Reading a nanobody interface on endoribonuclease L-PSP

A tryptophan at the end of a helix, flanked by an arginine and a proline-containing loop, marks this site on endoribonuclease L-PSP from Actinomycetes. The binder is a nanobody, numbered sequentially along its chain. All structures here are computed, and every effect on binding comes from calculation rather than experiment.

Target: MPRQIITTPNAPSSPLFSQAVRAGSQVFVSGTTGLVPSTGRMAGDDIGAQTRQALASCEAILEEAGATLDDVVEVGVLLADPADFAGMNEEYARWFPSDPPARYAAKLGAEVPGLLVSIRMTAYAPDHDA

Starting nanobody: QVQLVESGGGLVQAGGSLRLSCAASGSTISNNYMGWYRQAPGKQRELVAAIPSPRRIAYADSVKGRFTISRDNAKNTVYLQMNSLKPGDTAVYYCNLVVYDKKGTSEYWGQGTQVTVSS

Here is the predicted structure of the unmutated complex.
């Protein structure tokens, strides 16, 4: 079963990993930060702005893979500072107001100046959507 | 500064329709979170419908298929079309705007508009 590499200019990119990989009906979205793809800068200094941008970038990656946020079955959230958990949840709830996916939240092990949050996702999008 | 003014509420018979409007001033609604919430007496404020991003619309299960949220960026206004209204839809309806800028994230609420659905 060949895997498909997903690439879009509408999300942050890195030479070290794909934005997402689609394997059949499953889409695996890499940990995605609040970098604004058009500027290369973090969306803001607060957890709300970075969470919003990370989720918007995940949405753009999913769209390129033929999926949507409604297809997401699992989300992983990594936080640089555990004190940002409540602020992250406030923004997150605006994007998943009903029937939210399974989720974990954990502390980000890497220290990257200015980075507050990284969000990864797994989506299930049957072949008729691909 | 930032103000949200709801309109279009009123008294309507069950099965009827209403269209709520929320005009924003002092900030644009483009690329920001817009939502409609409602609060019935003695209950917590609950989400009705939202536009979290340009490509996403979310509805509470109780209103899916009956209510439609939309926006007109040129008029800086968000709408809630409410069809097939039920007495359980009786509530004060509030418009919500969340603005994301370099100074931080700010949340704004309108004054509310009463919707009353008679049996």
């Amino acid at each position: 079963m060949p895997r498909q590499i997903i690439t879009t200019p509408n999300a942050p990119s890195s030479p070290l990993f794909s934005q997402a990989v689609r394997a059949g009906s499953q889409v695996f979205v890499s940990g995605t930060t609040g970098l604004v793809p058009s500027t290369g800068r973090m969306a803001g200094d607060d957890i709300g702005a970075q969470t919003r941008q990370a989720l918007a970038s995940c949405e753009a990656i999913l769209e390129e893979a033929g999926a949507t946020l409604d297809d997401v079955v699992e989300v992983g959230v990594l936080l640089a500072d555990p004190a940002d958990f409540a602020g992250m949840n406030e923004e997150y709830a605006r994007w998943f107001p009903s029937d939210p996916p399974a989720r974990y939240a954990a502390k980000l092990g890497a220290e990257v100046p200015g980075l507050l949050v990284s969000i990864r996702m797994t989506a299930y999008a049957p072949d008729h959507d691909a | 500064q930032v103000q949200l003014v709801e309109s279009g509420g009123g008294l309507v018979q069950a099965g009827g329709s209403l269209r709520l409007s929320c005009a924003a001033s002092g900030s644009t609604i483009s690329n920001n979170y817009m939502g409609w919430y409602r609060q019935a007496p003695g209950k917590q404020r609950e989400l009705v419908a939202a536009i979290p991003s340009p490509r996403r619309i979310a509805y509470a299960d109780s209103v899916k298929g009956r209510f439609t949220i939309s926006r007109d960026n040129a008029k800086n206004t968000v709408y809630l079309q409410m069809n097939s209204l039920k007495p359980g839809d009786t509530a004060v309806y509030y418009c919500n705007l969340v603005v994301y800028d370099k100074k931080g994230t700010s949340e704004y609420w309108g004054q509310g508009t009463q919707v009353t659905v008679s049996s």

Initially, the binder's CDR2 lies against target W95 and P97 and reaches the acidic E59, E63 and D70. CDR1 meets target R52 and R94, while CDR3 spans D46, R52, E91 and R94. Each mutant is built on the current lead and compared with it.

With S53R installed, the binder is predicted to be far inferior. The CDR2 serine hydrogen-bonds to target E59 and rests against W95. With arginine the complex cannot be placed reliably, suggesting too little room despite the attractive charge nearby.

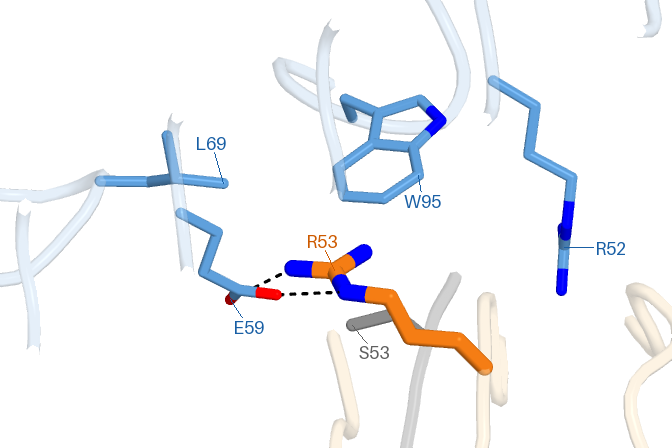
S53R near target R52, E59 and W95, with the old side chain gray, the new one orange and target residues blue. In every panel, a dashed line is a polar contact in that particular model; a bond that most other predictions lack is treated as absent in the text.

The K102R+G104E variant probably binds better in the model, and becomes the current lead. In CDR3, K102 has no stable contact, whereas R102 hydrogen-bonds to the backbones of target M42 and D45, though it approaches the like-charged R41. Position 104 only grazes target D46 either way, and binder T105 gains a backbone hydrogen bond with D46. Better loop anchoring is plausible, but neither substitution can be credited alone.

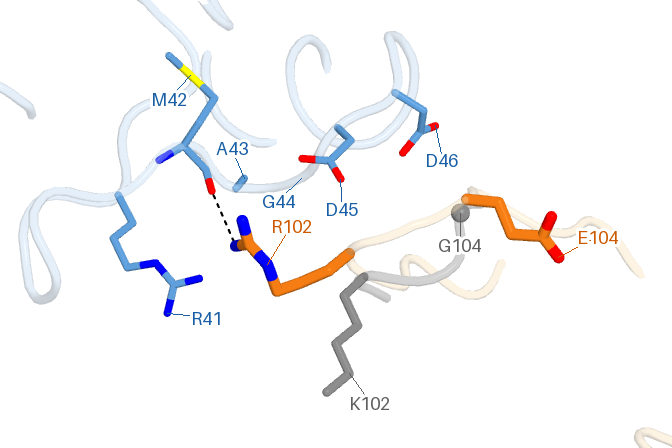
K102R+G104E beside the target stretch from R41 to D46.

The thing to know about N32W+T105K is that it weakens the predicted interaction. CDR1 position 32 only brushes target R52, before and after. Lysine at 105 trades threonine's hydrogen bonds with target D46 for a salt bridge to E90, and sits near the positive R94. Losing D46 may be the cost, though the substitutions are not separated.

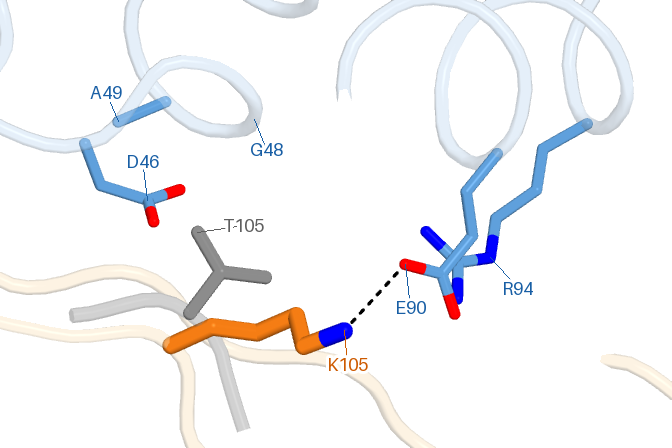
T105K with target D46, E90 and R94.

Following A58F, the complex shows greatly improved predicted binding, and this mutant takes the lead. The CDR2 alanine touches target P97; phenylalanine covers both P97 and S98. Aromatic rings stack well against proline, which likely explains the gain, even as binder P52 and R56 lose their packing against target W95.

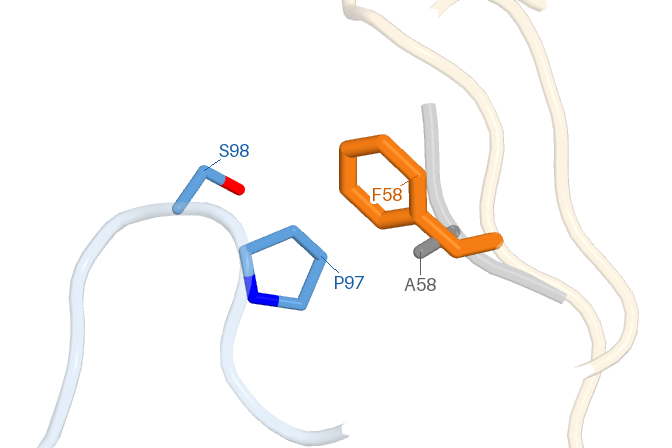
A58F against target P97 and S98.

Model output for R55Y: severely impaired binding. The CDR2 arginine lies along target E59 and forms a salt bridge with E63. Tyrosine touches both glutamates but offers no countercharge, which this acidic patch appears to need.

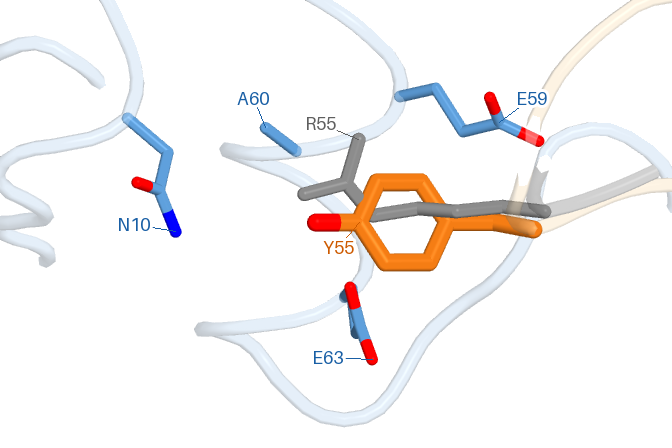
R55Y near target E59 and E63.

Per the model, S53N probably lowers affinity sharply. Asparagine keeps serine's contacts with target E59 and W95, but binder R55 loses its packing against E59 and R56 its hydrogen bond to the W95 backbone. As with arginine, a larger residue here seems to crowd CDR2.

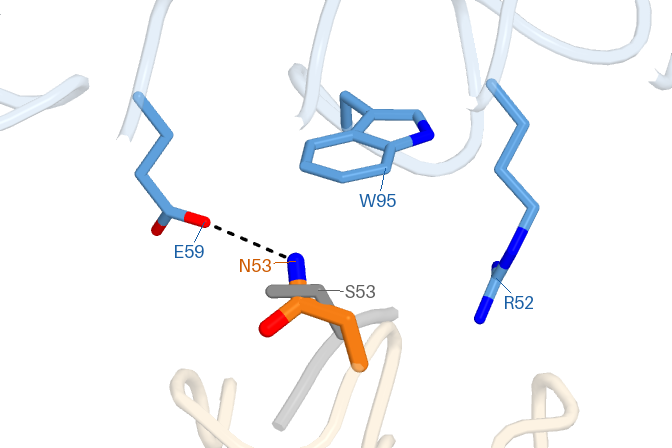
S53N with target R52, E59 and W95.

With T105S installed, the binder is expected to be inferior. Serine retains a hydroxyl, yet the hydrogen bonds to target D46 disappear, leaving only glancing contact with D46, G48 and A49. Threonine's branched side chain may hold this part of CDR3 in bonding position.

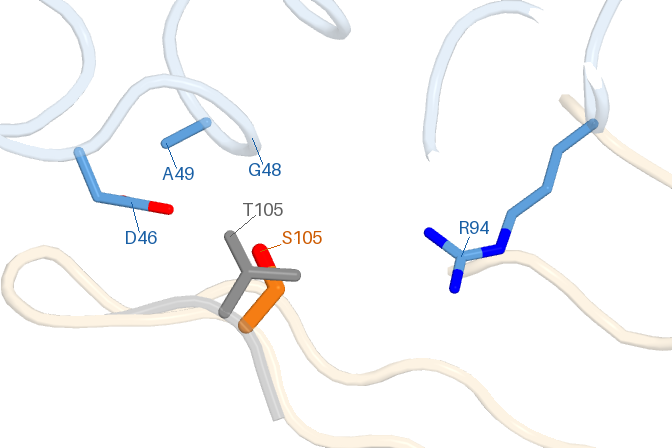
T105S beside target D46, G48 and A49.

The R55K variant probably binds about equally, by the calculation, so arginine stays. Lysine gives up the packing against target E59 but preserves the E63 salt bridge. Set beside tyrosine, this points to positive charge as the requirement.

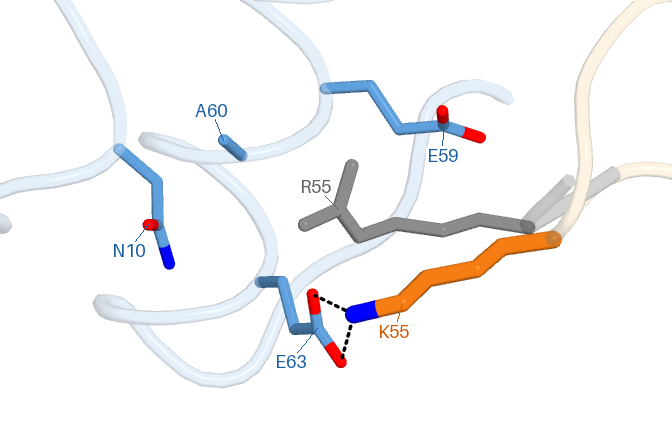
R55K near target E59 and E63.

The thing to know about D101I is that it weakens the modelled interaction. This CDR3 aspartate only skims target D46 and A49, and isoleucine only skims D46. Next door, however, binder R102 loses its contacts with target M42 and G44, so the aspartate may help shape the loop.

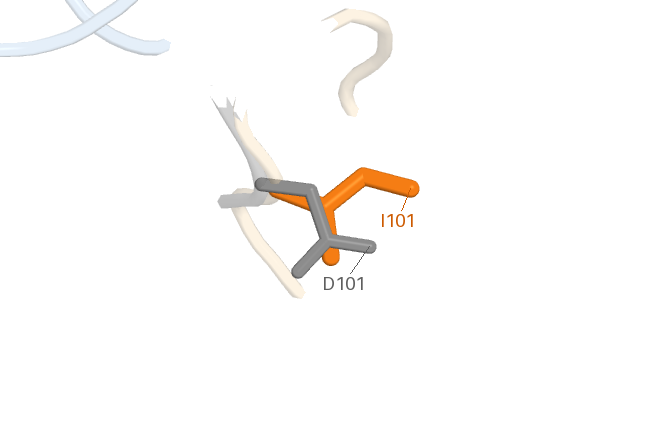
D101I, with no target residue close enough to be drawn.

Following Y33W, the complex shows badly impaired predicted binding. Both aromatic side chains lie against target R94 from CDR1, so the contacts do not explain the drop.

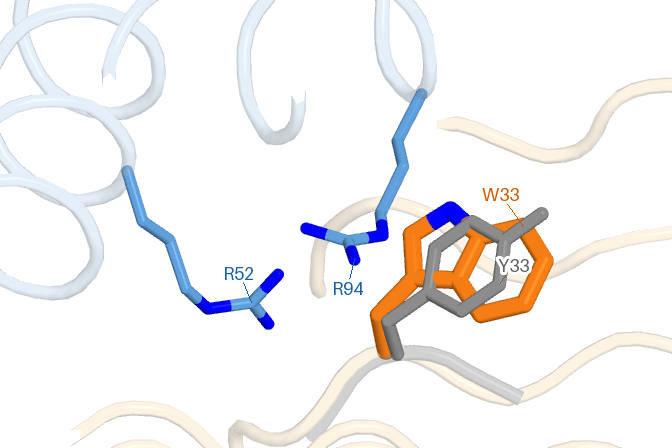
Y33W with target R52 and R94.

Model output for T105H+E107A: heavily impaired binding. Histidine hydrogen-bonds to target D46 and E90 but lacks threonine's backbone bond with D46. Alanine at 107, also in CDR3, removes a repulsion with target E90 and makes no lasting contact. Binder R102 loses a salt bridge to target D45 as well. The loop may be loosened, but the blame cannot be divided.

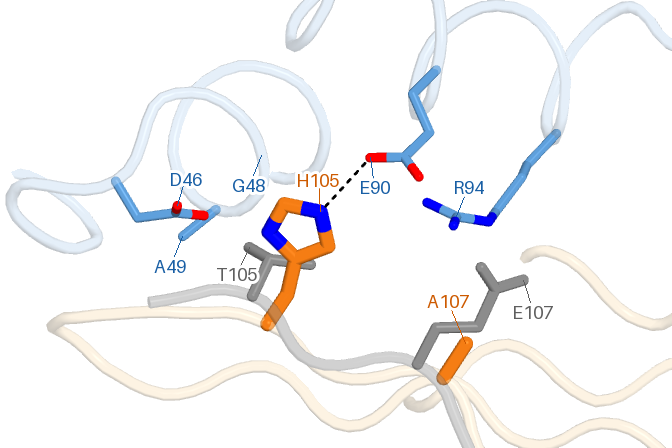
T105H+E107A near target D46, E90 and R94.

Per the model, P52I probably boosts affinity, making this the current lead. In the preceding lead, this CDR2 proline contributes only a backbone hydrogen bond with target R52. Isoleucine keeps it and nestles against target R94, W95 and P97, while binder R56 regains contact with W95. Filling this largely nonpolar corner is the likely benefit.

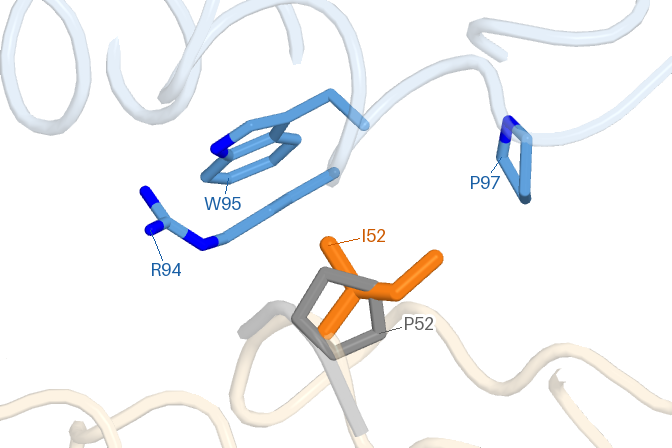
P52I against target R94, W95 and P97.

With Y33Q installed, the binder is predicted to be much poorer. Glutamine still touches target R94, but binder Y100 loses a hydrogen bond to target R52. A ring can lie flat against arginine, which glutamine does less well. Since tryptophan also fares badly, tyrosine's particular size and shape seem to matter.

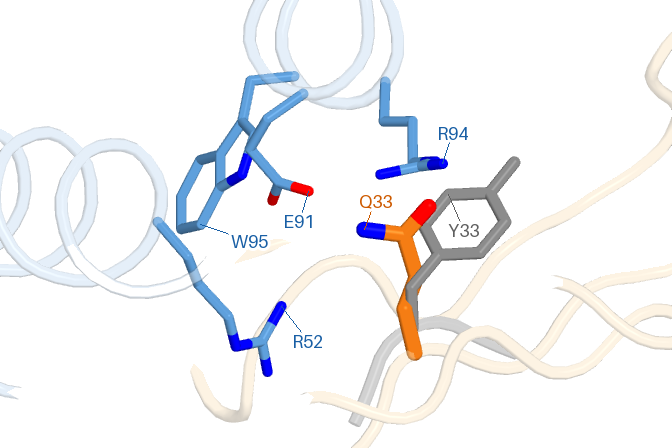
Y33Q with target R52, E91, R94 and W95.

The T105Q variant probably binds worse in the model. Glutamine hydrogen-bonds to target E90 and abandons D46. Every replacement at 105 loses the backbone bond with D46, and reaching E90 does not appear to compensate.

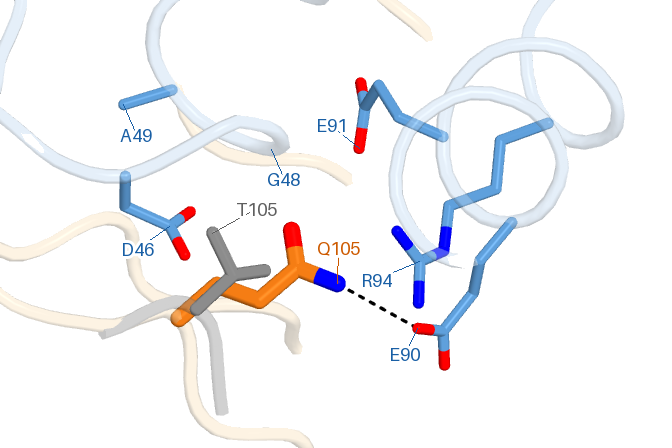
T105Q near target D46 and E90.

The thing to know about R102K is that it leaves the predicted interaction about the same, and the lead is unchanged. Lysine keeps the backbone pairing with target D45 and lies against that residue, but loses arginine's salt bridge there and its contacts with M42, G44 and D46. Binder R55 gains a salt bridge to target E59 and T105 a hydrogen bond to the A49 backbone, perhaps offsetting this. Arginine itself therefore looks optional.

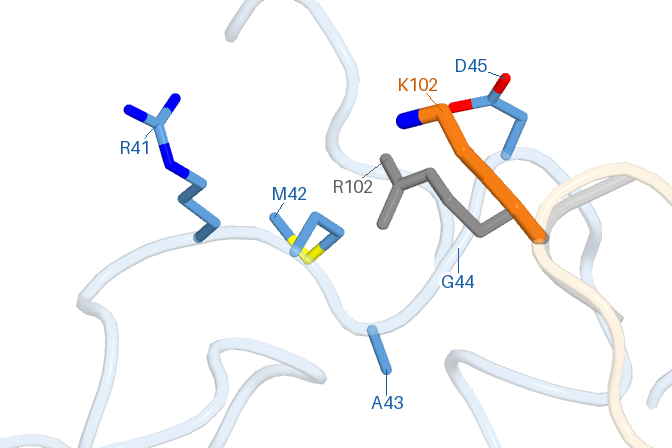
R102K along the target stretch from R41 to D45.

Following Y100D, the complex shows impaired predicted binding. The CDR3 tyrosine fits against target G48, R52 and E91, hydrogen-bonding to R52 and E91. Aspartate touches A49 and R52 but loses those bonds and brings negative charge near target D46 and E91. Repulsion and the missing ring probably both contribute.

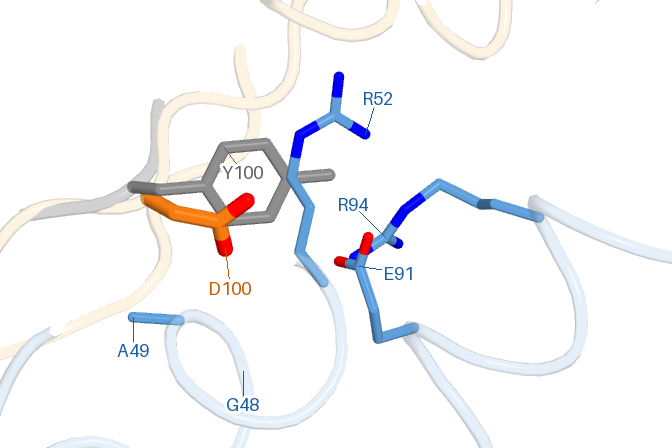
Y100D among target G48, A49, R52 and E91.

The best design overall carries P52I+A58F+K102R+G104E. It is predicted to bind far better than the starting nanobody, with a confidently modelled interface.

Final nanobody: QVQLVESGGGLVQAGGSLRLSCAASGSTISNNYMGWYRQAPGKQRELVAAIISPRRIFYADSVKGRFTISRDNAKNTVYLQMNSLKPGDTAVYYCNLVVYDRKETSEYWGQGTQVTVSS

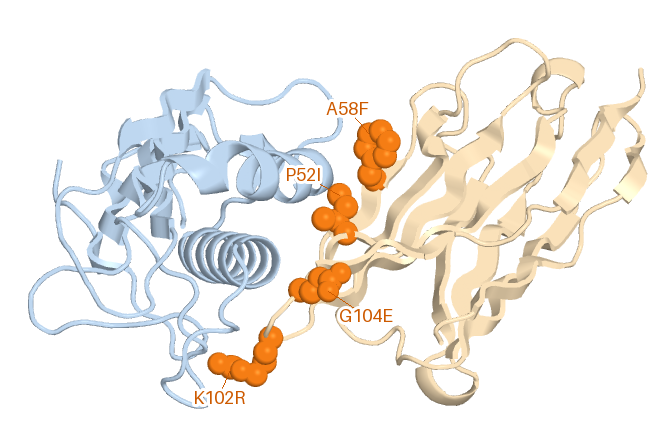
The final complex, with the target pale blue, the binder pale orange and the side chains that differ from the start as orange spheres.

For this target, the predictions favor nonpolar coverage from R94 to S98, supplied by an aliphatic side chain at binder position 52 and an aromatic one at 58. They favor a small serine at binder 53, by target E59 and W95, and arginine or lysine at 55, facing E63. Binder R56, never varied, pairs with target D70. Tyrosine is preferred at binder 33, against target R94, and at 100, between target R52 and E91. Along the target loop at D45 and D46, the preferred CDR3 has D101, either arginine or lysine at 102, and T105, with E104 carried along but never tested alone.

The predictions argue against enlarging binder position 53, neutralizing 55, replacing Y33 even with a larger ring, putting an acid at 100, or trading T105's hold on target D46 for contact with E90.